Student: The target is a NIPSNAP domain-containing protein, with this sequence: MTSQLRIYTMKPGAMEPFVALWREHVVPARAVYGFGVTGSWTTPDGAEFVWVVEFDGDLAAFEAADKAYYDSPERAALPTSPAEYIASMDLRMLAPVA

The starting minibinder is: QSEKEELEEAKEDLREERAELRELYREQMERVTEKFKELLKKAKSGEERKRVKKFKKKVSSFMLKIVAAIMIALRDELKALRGSR

The predicted pose of the binder on its target:
Amino acid sequence: MTSQLRIYTMKPGAMEPFVALWREHVVPARAVYGFGVTGSWTTPDGAEFVWVVEFDGDLAAFEAADKAYYDSPERAALPTSPAEYIASMDLRMLAPVA
Amino acid sequence: QSEKEELEEAKEDLREERAELRELYREQMERVTEKFKELLKKAKSGEERKRVKKFKKKVSSFMLKIVAAIMIALRDELKALRGSR
Repeated sequence: MTSQLRIYTMKPGAMEPFVALWREHVVPARAVYGFGVTGSWTTPDGAEFVWVVEFDGDLAAFEAADKAYYDSPERAALPTSPAEYIASMDLRMLAPVA
Repeated sequence: QSEKEELEEAKEDLREERAELRELYREQMERVTEKFKELLKKAKSGEERKRVKKFKKKVSSFMLKIVAAIMIALRDELKALRGSR
């Protein structure tokens, strides 16, 4: 199991339309590439969207699936680019703590 | 010991079903894409082409949503089994 923390700082007013895009389109498109959602959150100030994406495989398998997703017709078919809503990203690979 | 082996077999079966479903999804989407390319070649007007493209988008969206829901359900079952230890 390989997991990645994703922290998005949202542009002003973008949280609601981003979450709608993410839930309706991003989550299903990632699912058919083998990704799952461990969890999703917003920070109390409402400025950041936080989620953990997971893949049942090692790091090499995660990276290959991630590349396939980003190159995919499903990703290209999103009605809006997520980048329109996101001011900045912080992406970190995770290791489990016993 | 026998219970633990049964759980590991169940997890592996679910992983295999998810992998097979992804492969089937890809194969069917390729077939749908080729069929709609044929329909676009046969379209006699801009309106017919527009209708074919709109219908392809609906078919593709429907297929994605169904397969994604099944993939998510299978992943949720895998997590439930993992929590059982």

Tutor: All the structures and binding effects we discuss are computed, not measured, and only experiments could confirm them.

Student: In the first trial, is binding impaired by the binder mutations R15N/L78D/K79R?

Tutor: Yes, severely, in the prediction. In the parent, R15 on helix 1 and K79 on helix 2 form salt bridges with target D56 and E54, respectively, while L78 grazes D56. The variant cannot be placed reliably. Removing a positive charge and adding a negative one near D56 may be unfavorable, but no mutation is isolated.

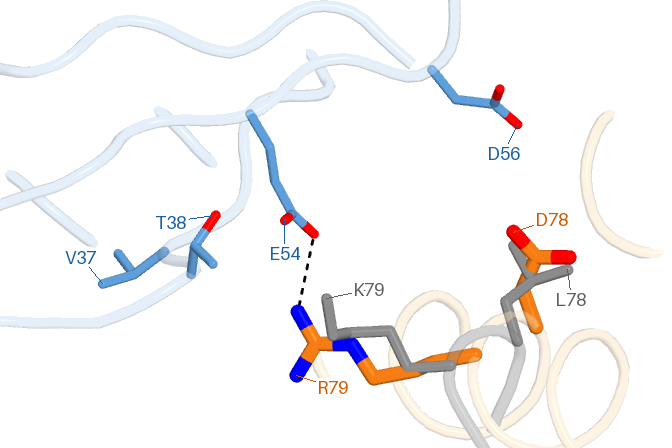
K79R and L78D near target E54 and D56, with old side chains gray, new ones orange and target residues blue. The close-ups each come from a single predicted structure, whose polar contacts are dashed; the description keeps to bonds found in a majority of the models.

Student: How does R15I stack up against the parent on binding?

Tutor: Roughly level, as modelled, so the parent stays. Isoleucine gives up the salt bridge and only brushes target D56. That charge pair seems dispensable in this setting.

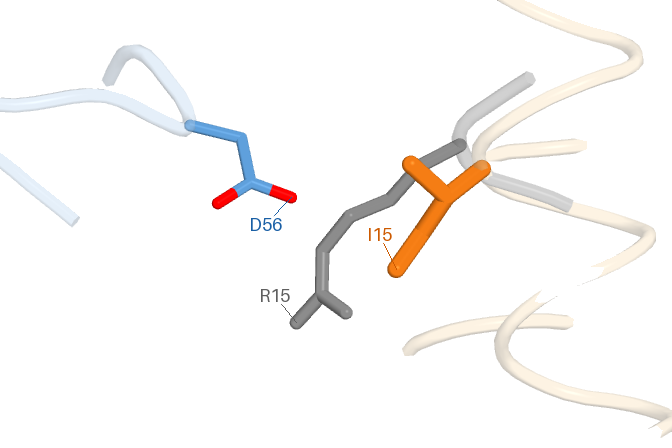
R15I beside target D56.

Student: Is R75N neutral as far as binding goes?

Tutor: No, it's predicted to be very detrimental. R75, on helix 2, lies against target G36, hydrogen-bonds to the V37 backbone and pairs with E54. The shorter, uncharged asparagine instead meets target G34 and bonds to the F35 backbone. Some contacts appear elsewhere, but binder L64 loses target A29, V32 and E74, suggesting that the helix sits differently.

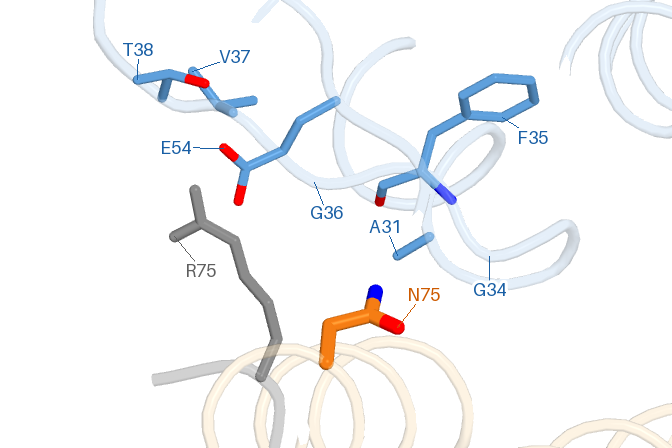
R75N with target G34, F35, G36, V37 and E54.

Student: Is the R26M variant a weaker or stronger partner for the target?

Tutor: Apparently neither, by the computed estimate. On helix 1, methionine still touches target Y33 but forfeits arginine's hydrogen bond to it and the salt bridge to target E74. Those polar links seem to add little here. The parent keeps R26.

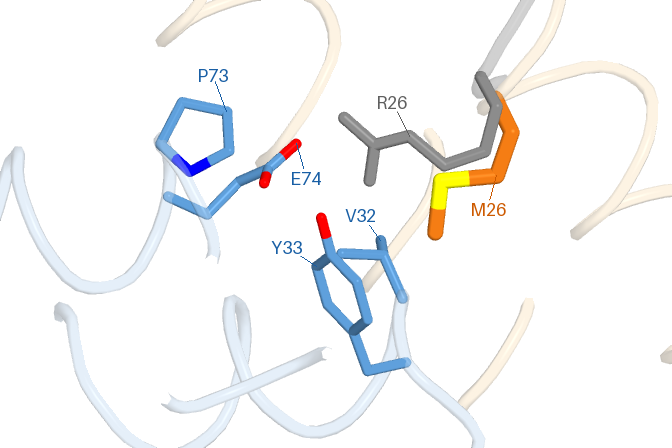
R26M near target Y33 and E74.

Student: Does R22H impair binding?

Tutor: Not at all; predicted binding is enhanced, and this becomes the parent. The helix 1 arginine rests against target V32, Y33 and G34, whereas histidine stays against Y33 and hydrogen-bonds to the V32 backbone. Binder R18 gains contact with target F55 and a bond to the D56 backbone, and binder L78 settles against D56. Binder R26 loses its bond to target Y33, and binder L64 leaves target A29. A more compact residue may let the helices seat better overall.

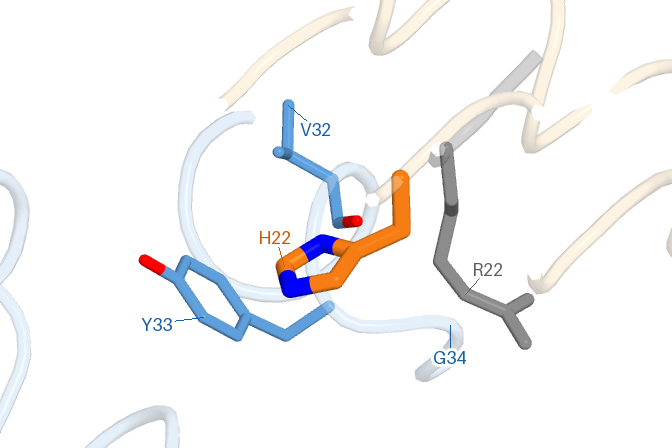
R22H with target V32, Y33 and G34.

Student: How does L64V/R75N compare with this parent?

Tutor: Ahead of it in predicted binding, so both mutations carry forward. On helix 2, position 64 moves its hydrophobic contact from target V32 to P28. Position 75 trades target G36, V37 and E54 for a hydrogen bond to the G34 backbone. Since R75N alone does badly in the starting design, its effect probably depends on binder H22, V64 or both.

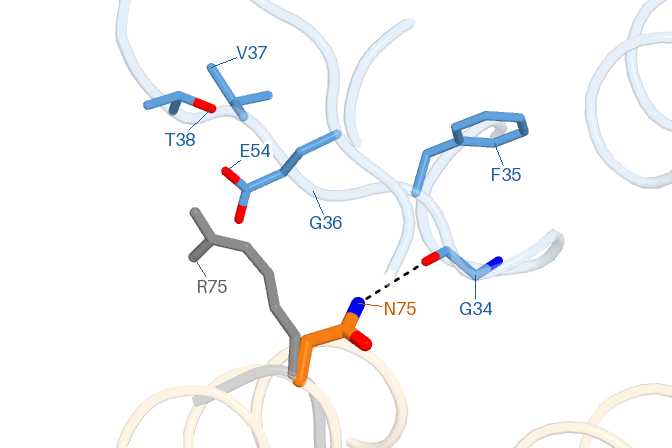
R75N with target G34, G36, V37 and E54.

Student: Is H22L/L78I a neutral change for binding?

Tutor: No, it's modelled as detrimental. Leucine 22 stays against target Y33, but its side chain cannot hydrogen-bond to the V32 backbone, and isoleucine 78 scarcely reaches target D56. Binder R18 also loses target F55, and binder R26 loses target P73 and E74. This trial alone cannot divide the blame.

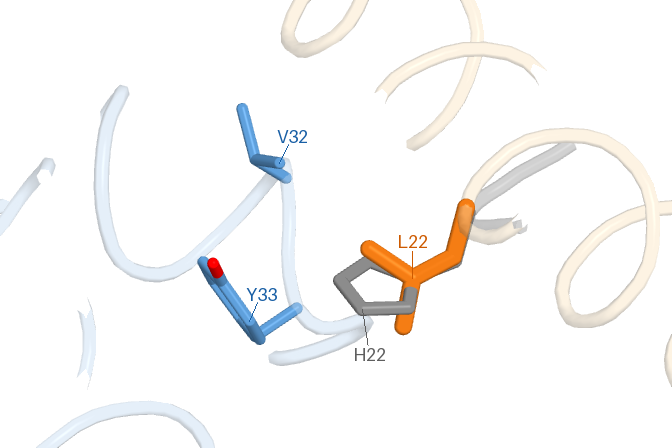
H22L beside target V32 and Y33.

Student: Does L78I alone make a weaker or stronger partner?

Tutor: Weaker, the prediction suggests, so L78 stays. This helix 2 position again loses most of its contact with target D56. Binder R18 gains a salt bridge to D56 but gives up target F55 and its bond to the D56 backbone. Isoleucine branches closer to the main chain than leucine, which may disturb how these neighbors fit together.

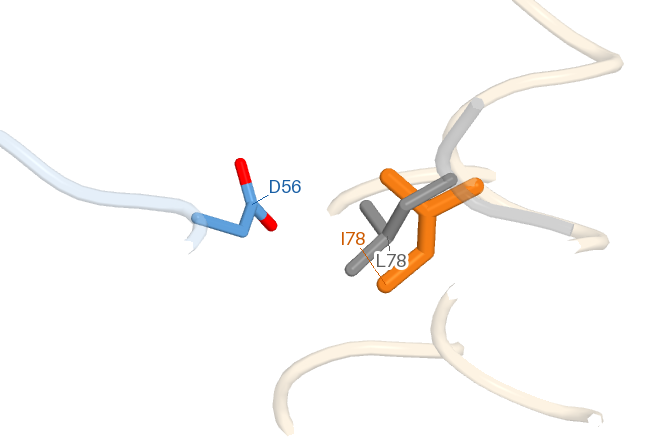
L78I beside target D56.

Student: Is binding impaired by V64L/A68W/R82L?

Tutor: Yes, it's expected to be. Along helix 2, position 64 shifts from target P28 back to V32, tryptophan 68 touches target A31 as well as P28, and leucine 82 loses the salt bridge to target D56. Binder K79 picks up target M1, while binder I72 leaves A31. The large ring may crowd a spot where alanine fits, though its effect isn't isolated.

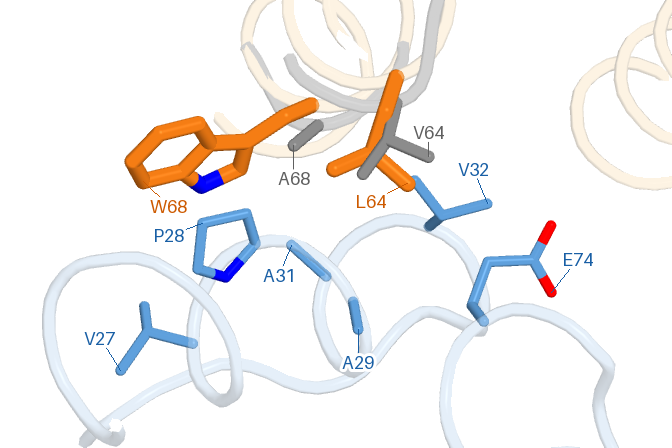
V64L and A68W near target P28, A31 and V32.

Student: Where does R18K/V59E stand against the parent?

Tutor: About level in computed binding, and neither mutation is kept. On helix 1, R18 contacts target G34 and F55 and bonds to the D56 backbone; lysine concentrates on G34, bonding to its backbone. Binder N75 switches its backbone bond from target G34 to F35, so the rearranged bonds may compensate. Position 59, on helix 2, has no lasting target contact either way.

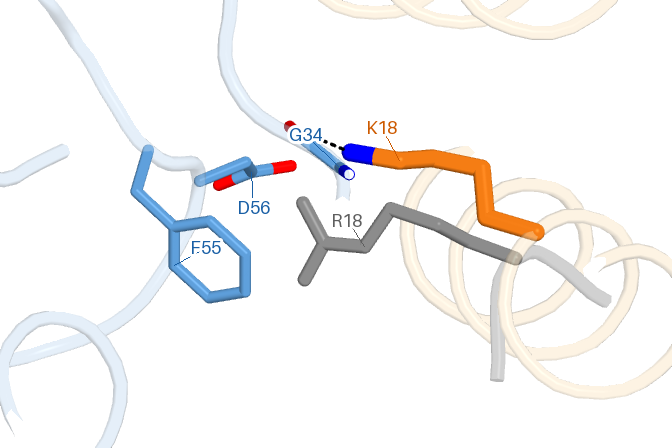
R18K with target G34, F55 and D56.

Student: Is M71W/N75Y neutral for binding?

Tutor: No, the predicted harm is large. In the parent's helix 2, M71 nestles against target A31 and V32, and N75 bonds to the target G34 backbone. The variant has no dependable bound structure. Two bulky aromatics plausibly don't fit where the helix runs so close to the target, although either could be responsible.

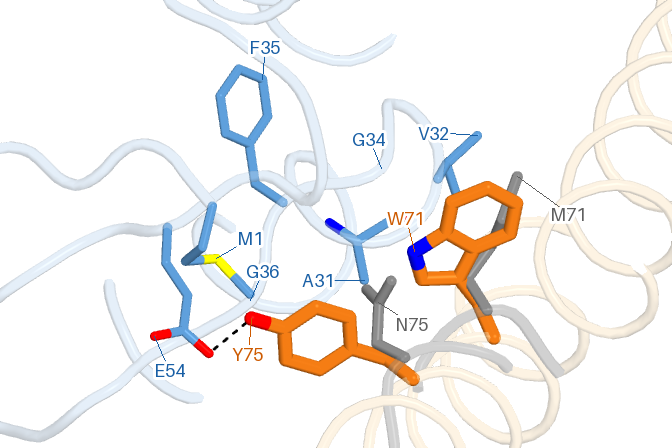
M71W and N75Y near target A31, V32 and G34.

Student: Is the R18K/E27K/L78I variant a weaker or stronger partner?

Tutor: Neither, it appears from the model, so the parent stands. Lysine 18 exchanges target F55 and D56 for a bond to the G34 backbone, and binder N75 gains one to the target F35 backbone. Position 27, on helix 1, makes no steady contact, and isoleucine 78 only skims target D56. Since L78I is harmful alone, its cost may depend on having arginine at 18.

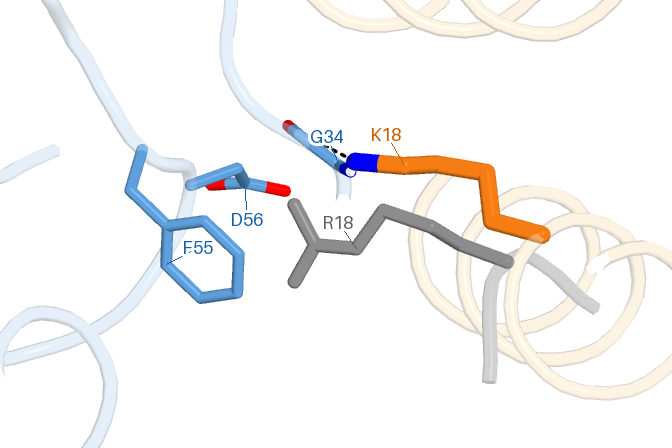
R18K near target G34, F55 and D56.

Student: Does binding suffer with K65M?

Tutor: No, it's predicted to be preserved. The helix 2 lysine pairs with target E24, while methionine finds no stable partner. Exposed salt bridges often contribute little because water competes for the charges, which may apply here. The parent is unchanged.

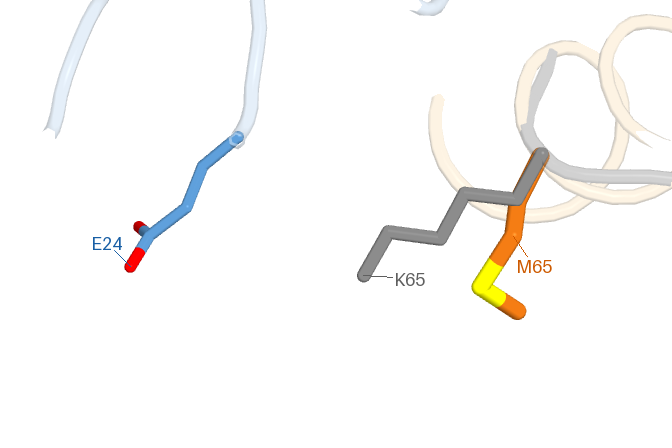
K65M beside target E24.

Student: How does R15Q/R18Y/N75F stack up against the parent?

Tutor: Far behind it in modelled binding. Glutamine 15 loses the salt bridge to target D56, and tyrosine 18 bonds to the target G34 backbone but abandons F55 and D56. Phenylalanine 75 swaps a backbone hydrogen bond for contact with target M1, G36, E54 and F55. Binder H22 and K79 gain contacts too, while binder R26 loses target P73 and E74. The added contact apparently cannot replace the lost polar interactions.

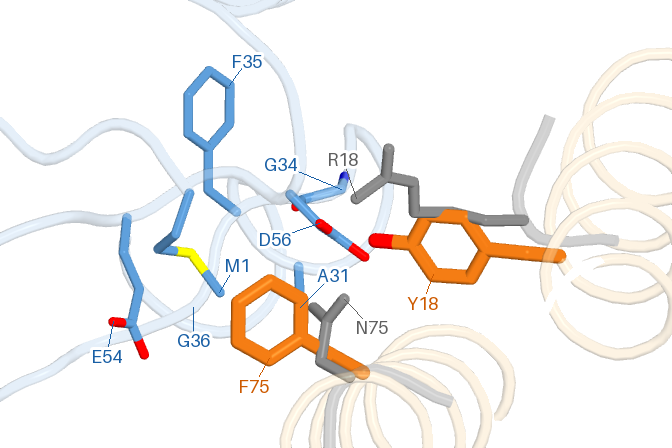
R18Y and N75F among target M1, G34, G36, E54 and D56.

Student: Is R15S a neutral mutation?

Tutor: No, it's highly detrimental to predicted binding. Serine loses the salt bridge to target D56 and has no lasting contact in its place. Yet isoleucine loses that bridge harmlessly in the starting design, so the contacts don't fully explain this. The current parent may depend more on R15, or small, polar serine may support the helix less well.

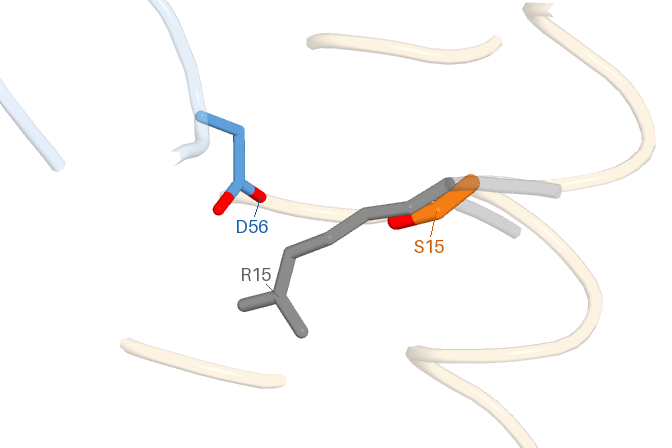
R15S beside target D56.

Student: Does R82K give a weaker or stronger partner?

Tutor: Apparently neither, as computed, and R82 stays. Near the end of helix 2, lysine fails to keep the salt bridge to target D56, and binder I72 loses touch with target A31. Neither contact looks essential here.

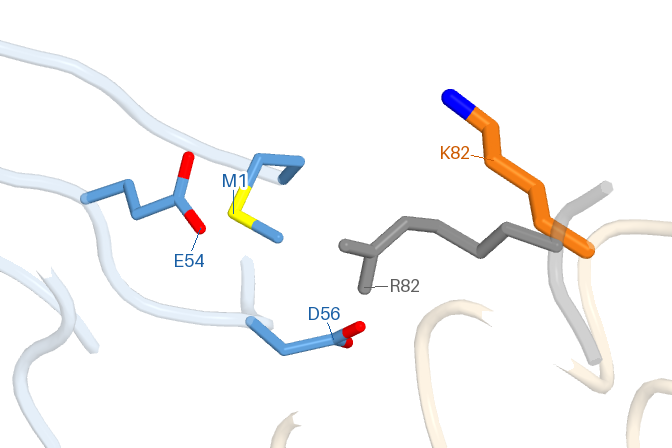
R82K near target M1, E54 and D56.

Student: Is binding impaired by R26Y/V67I?

Tutor: Yes, greatly, according to the prediction. In this parent, R26 hydrogen-bonds to target Y33, touches P73 and pairs with E74, while binder V67 leans on target V32. The variant's placement is too uncertain to read contacts from. Since methionine is tolerated at 26 in the starting design, a rigid ring there or extra bulk at 67 may matter more than the lost charge.

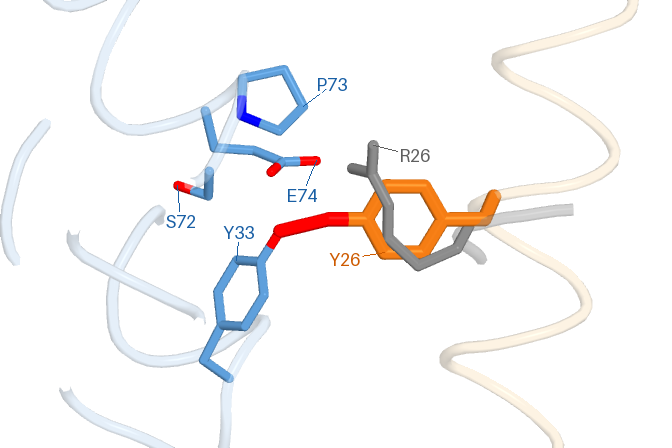
R26Y with target Y33, P73 and E74.

Student: How does Y25R/K65R measure up against the parent?

Tutor: Far behind in expected binding. Y25, on helix 1, lies against target V32 and E74 and hydrogen-bonds to E74; binder K65 pairs with target E24. No trustworthy bound arrangement emerges for the variant. Position 65 tolerates methionine, and arginine keeps its charge, so losing the tyrosine is the likelier cause, though that is an inference.

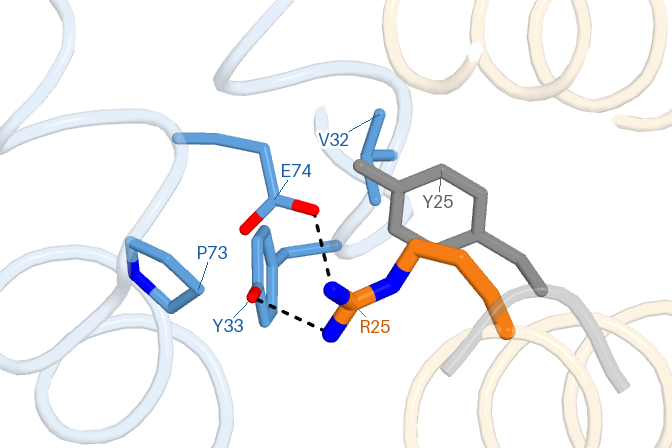
Y25R near target V32 and E74.

Student: Is H22L/M29V/V67T neutral as far as binding goes?

Tutor: No, it's predicted to be beneficial, and all three mutations are kept. Leucine 22 holds on to target Y33 but loses the bond to the V32 backbone. Valine 29, on helix 1, just grazes target E74, where methionine has no steady contact. Threonine 67, similar in shape to valine, still meets target V32. These contacts don't explain the gain or single out a mutation. They do show that the hydrogen bond at 22 is dispensable here, so the H22L/L78I setback may owe more to L78I.

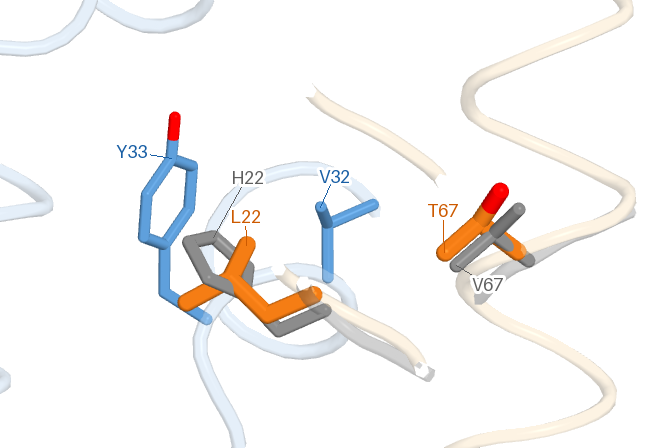
H22L and V67T with target V32 and Y33.

Student: Which design is best overall?

Tutor: That one, with predicted binding far better than the start's. It carries R22L/M29V/L64V/V67T/R75N, and its sequence is: QSEKEELEEAKEDLREERAELLELYREQVERVTEKFKELLKKAKSGEERKRVKKFKKKVSSFMVKITAAIMIALNDELKALRGSR

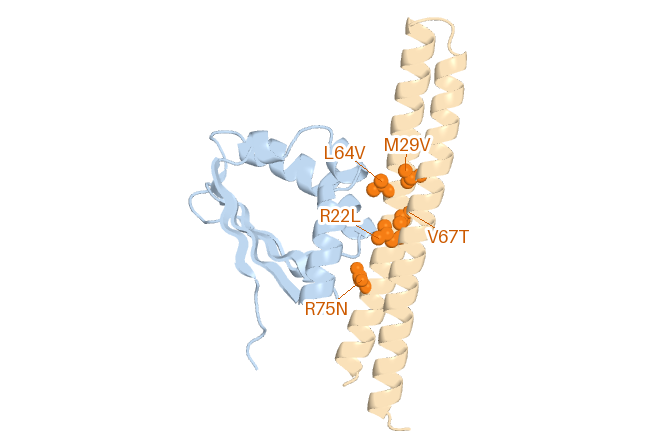
The whole final complex, with the target pale blue, the binder pale orange and side chains that differ from the start as orange spheres.

Student: What does this target want from a binder?

Tutor: The predictions favor a snug, mostly hydrophobic face over target P28, A31, V32 and Y33. Compact binder residues V64 and A68 cover P28, binder M71 and I72 meet A31, and binder T67 and M71 meet V32. Binder Y25 supplies an aromatic ring against target V32 and a hydrogen bond to target E74. Against target Y33, position 22 does well with histidine or, in the final combination, leucine.

Around target G34, F55 and D56, they favor backbone hydrogen bonds and positive charge: binder N75 bonding to G34, provided the rest of the interface suits it, arginine or lysine at 18, and binder R15 pairing with D56, with leucine at 78 alongside. The salt bridges from binder 65 and 82 look optional.

They disfavor serine at 15 and isoleucine at 78 beside binder R18. Combinations that put large aromatics at 26, 68, 71 or 75, place an acid at 78 or replace binder Y25 also fare poorly, though individual blame is uncertain. As R75N shows, a mutation's predicted worth can depend on the residues that accompany it.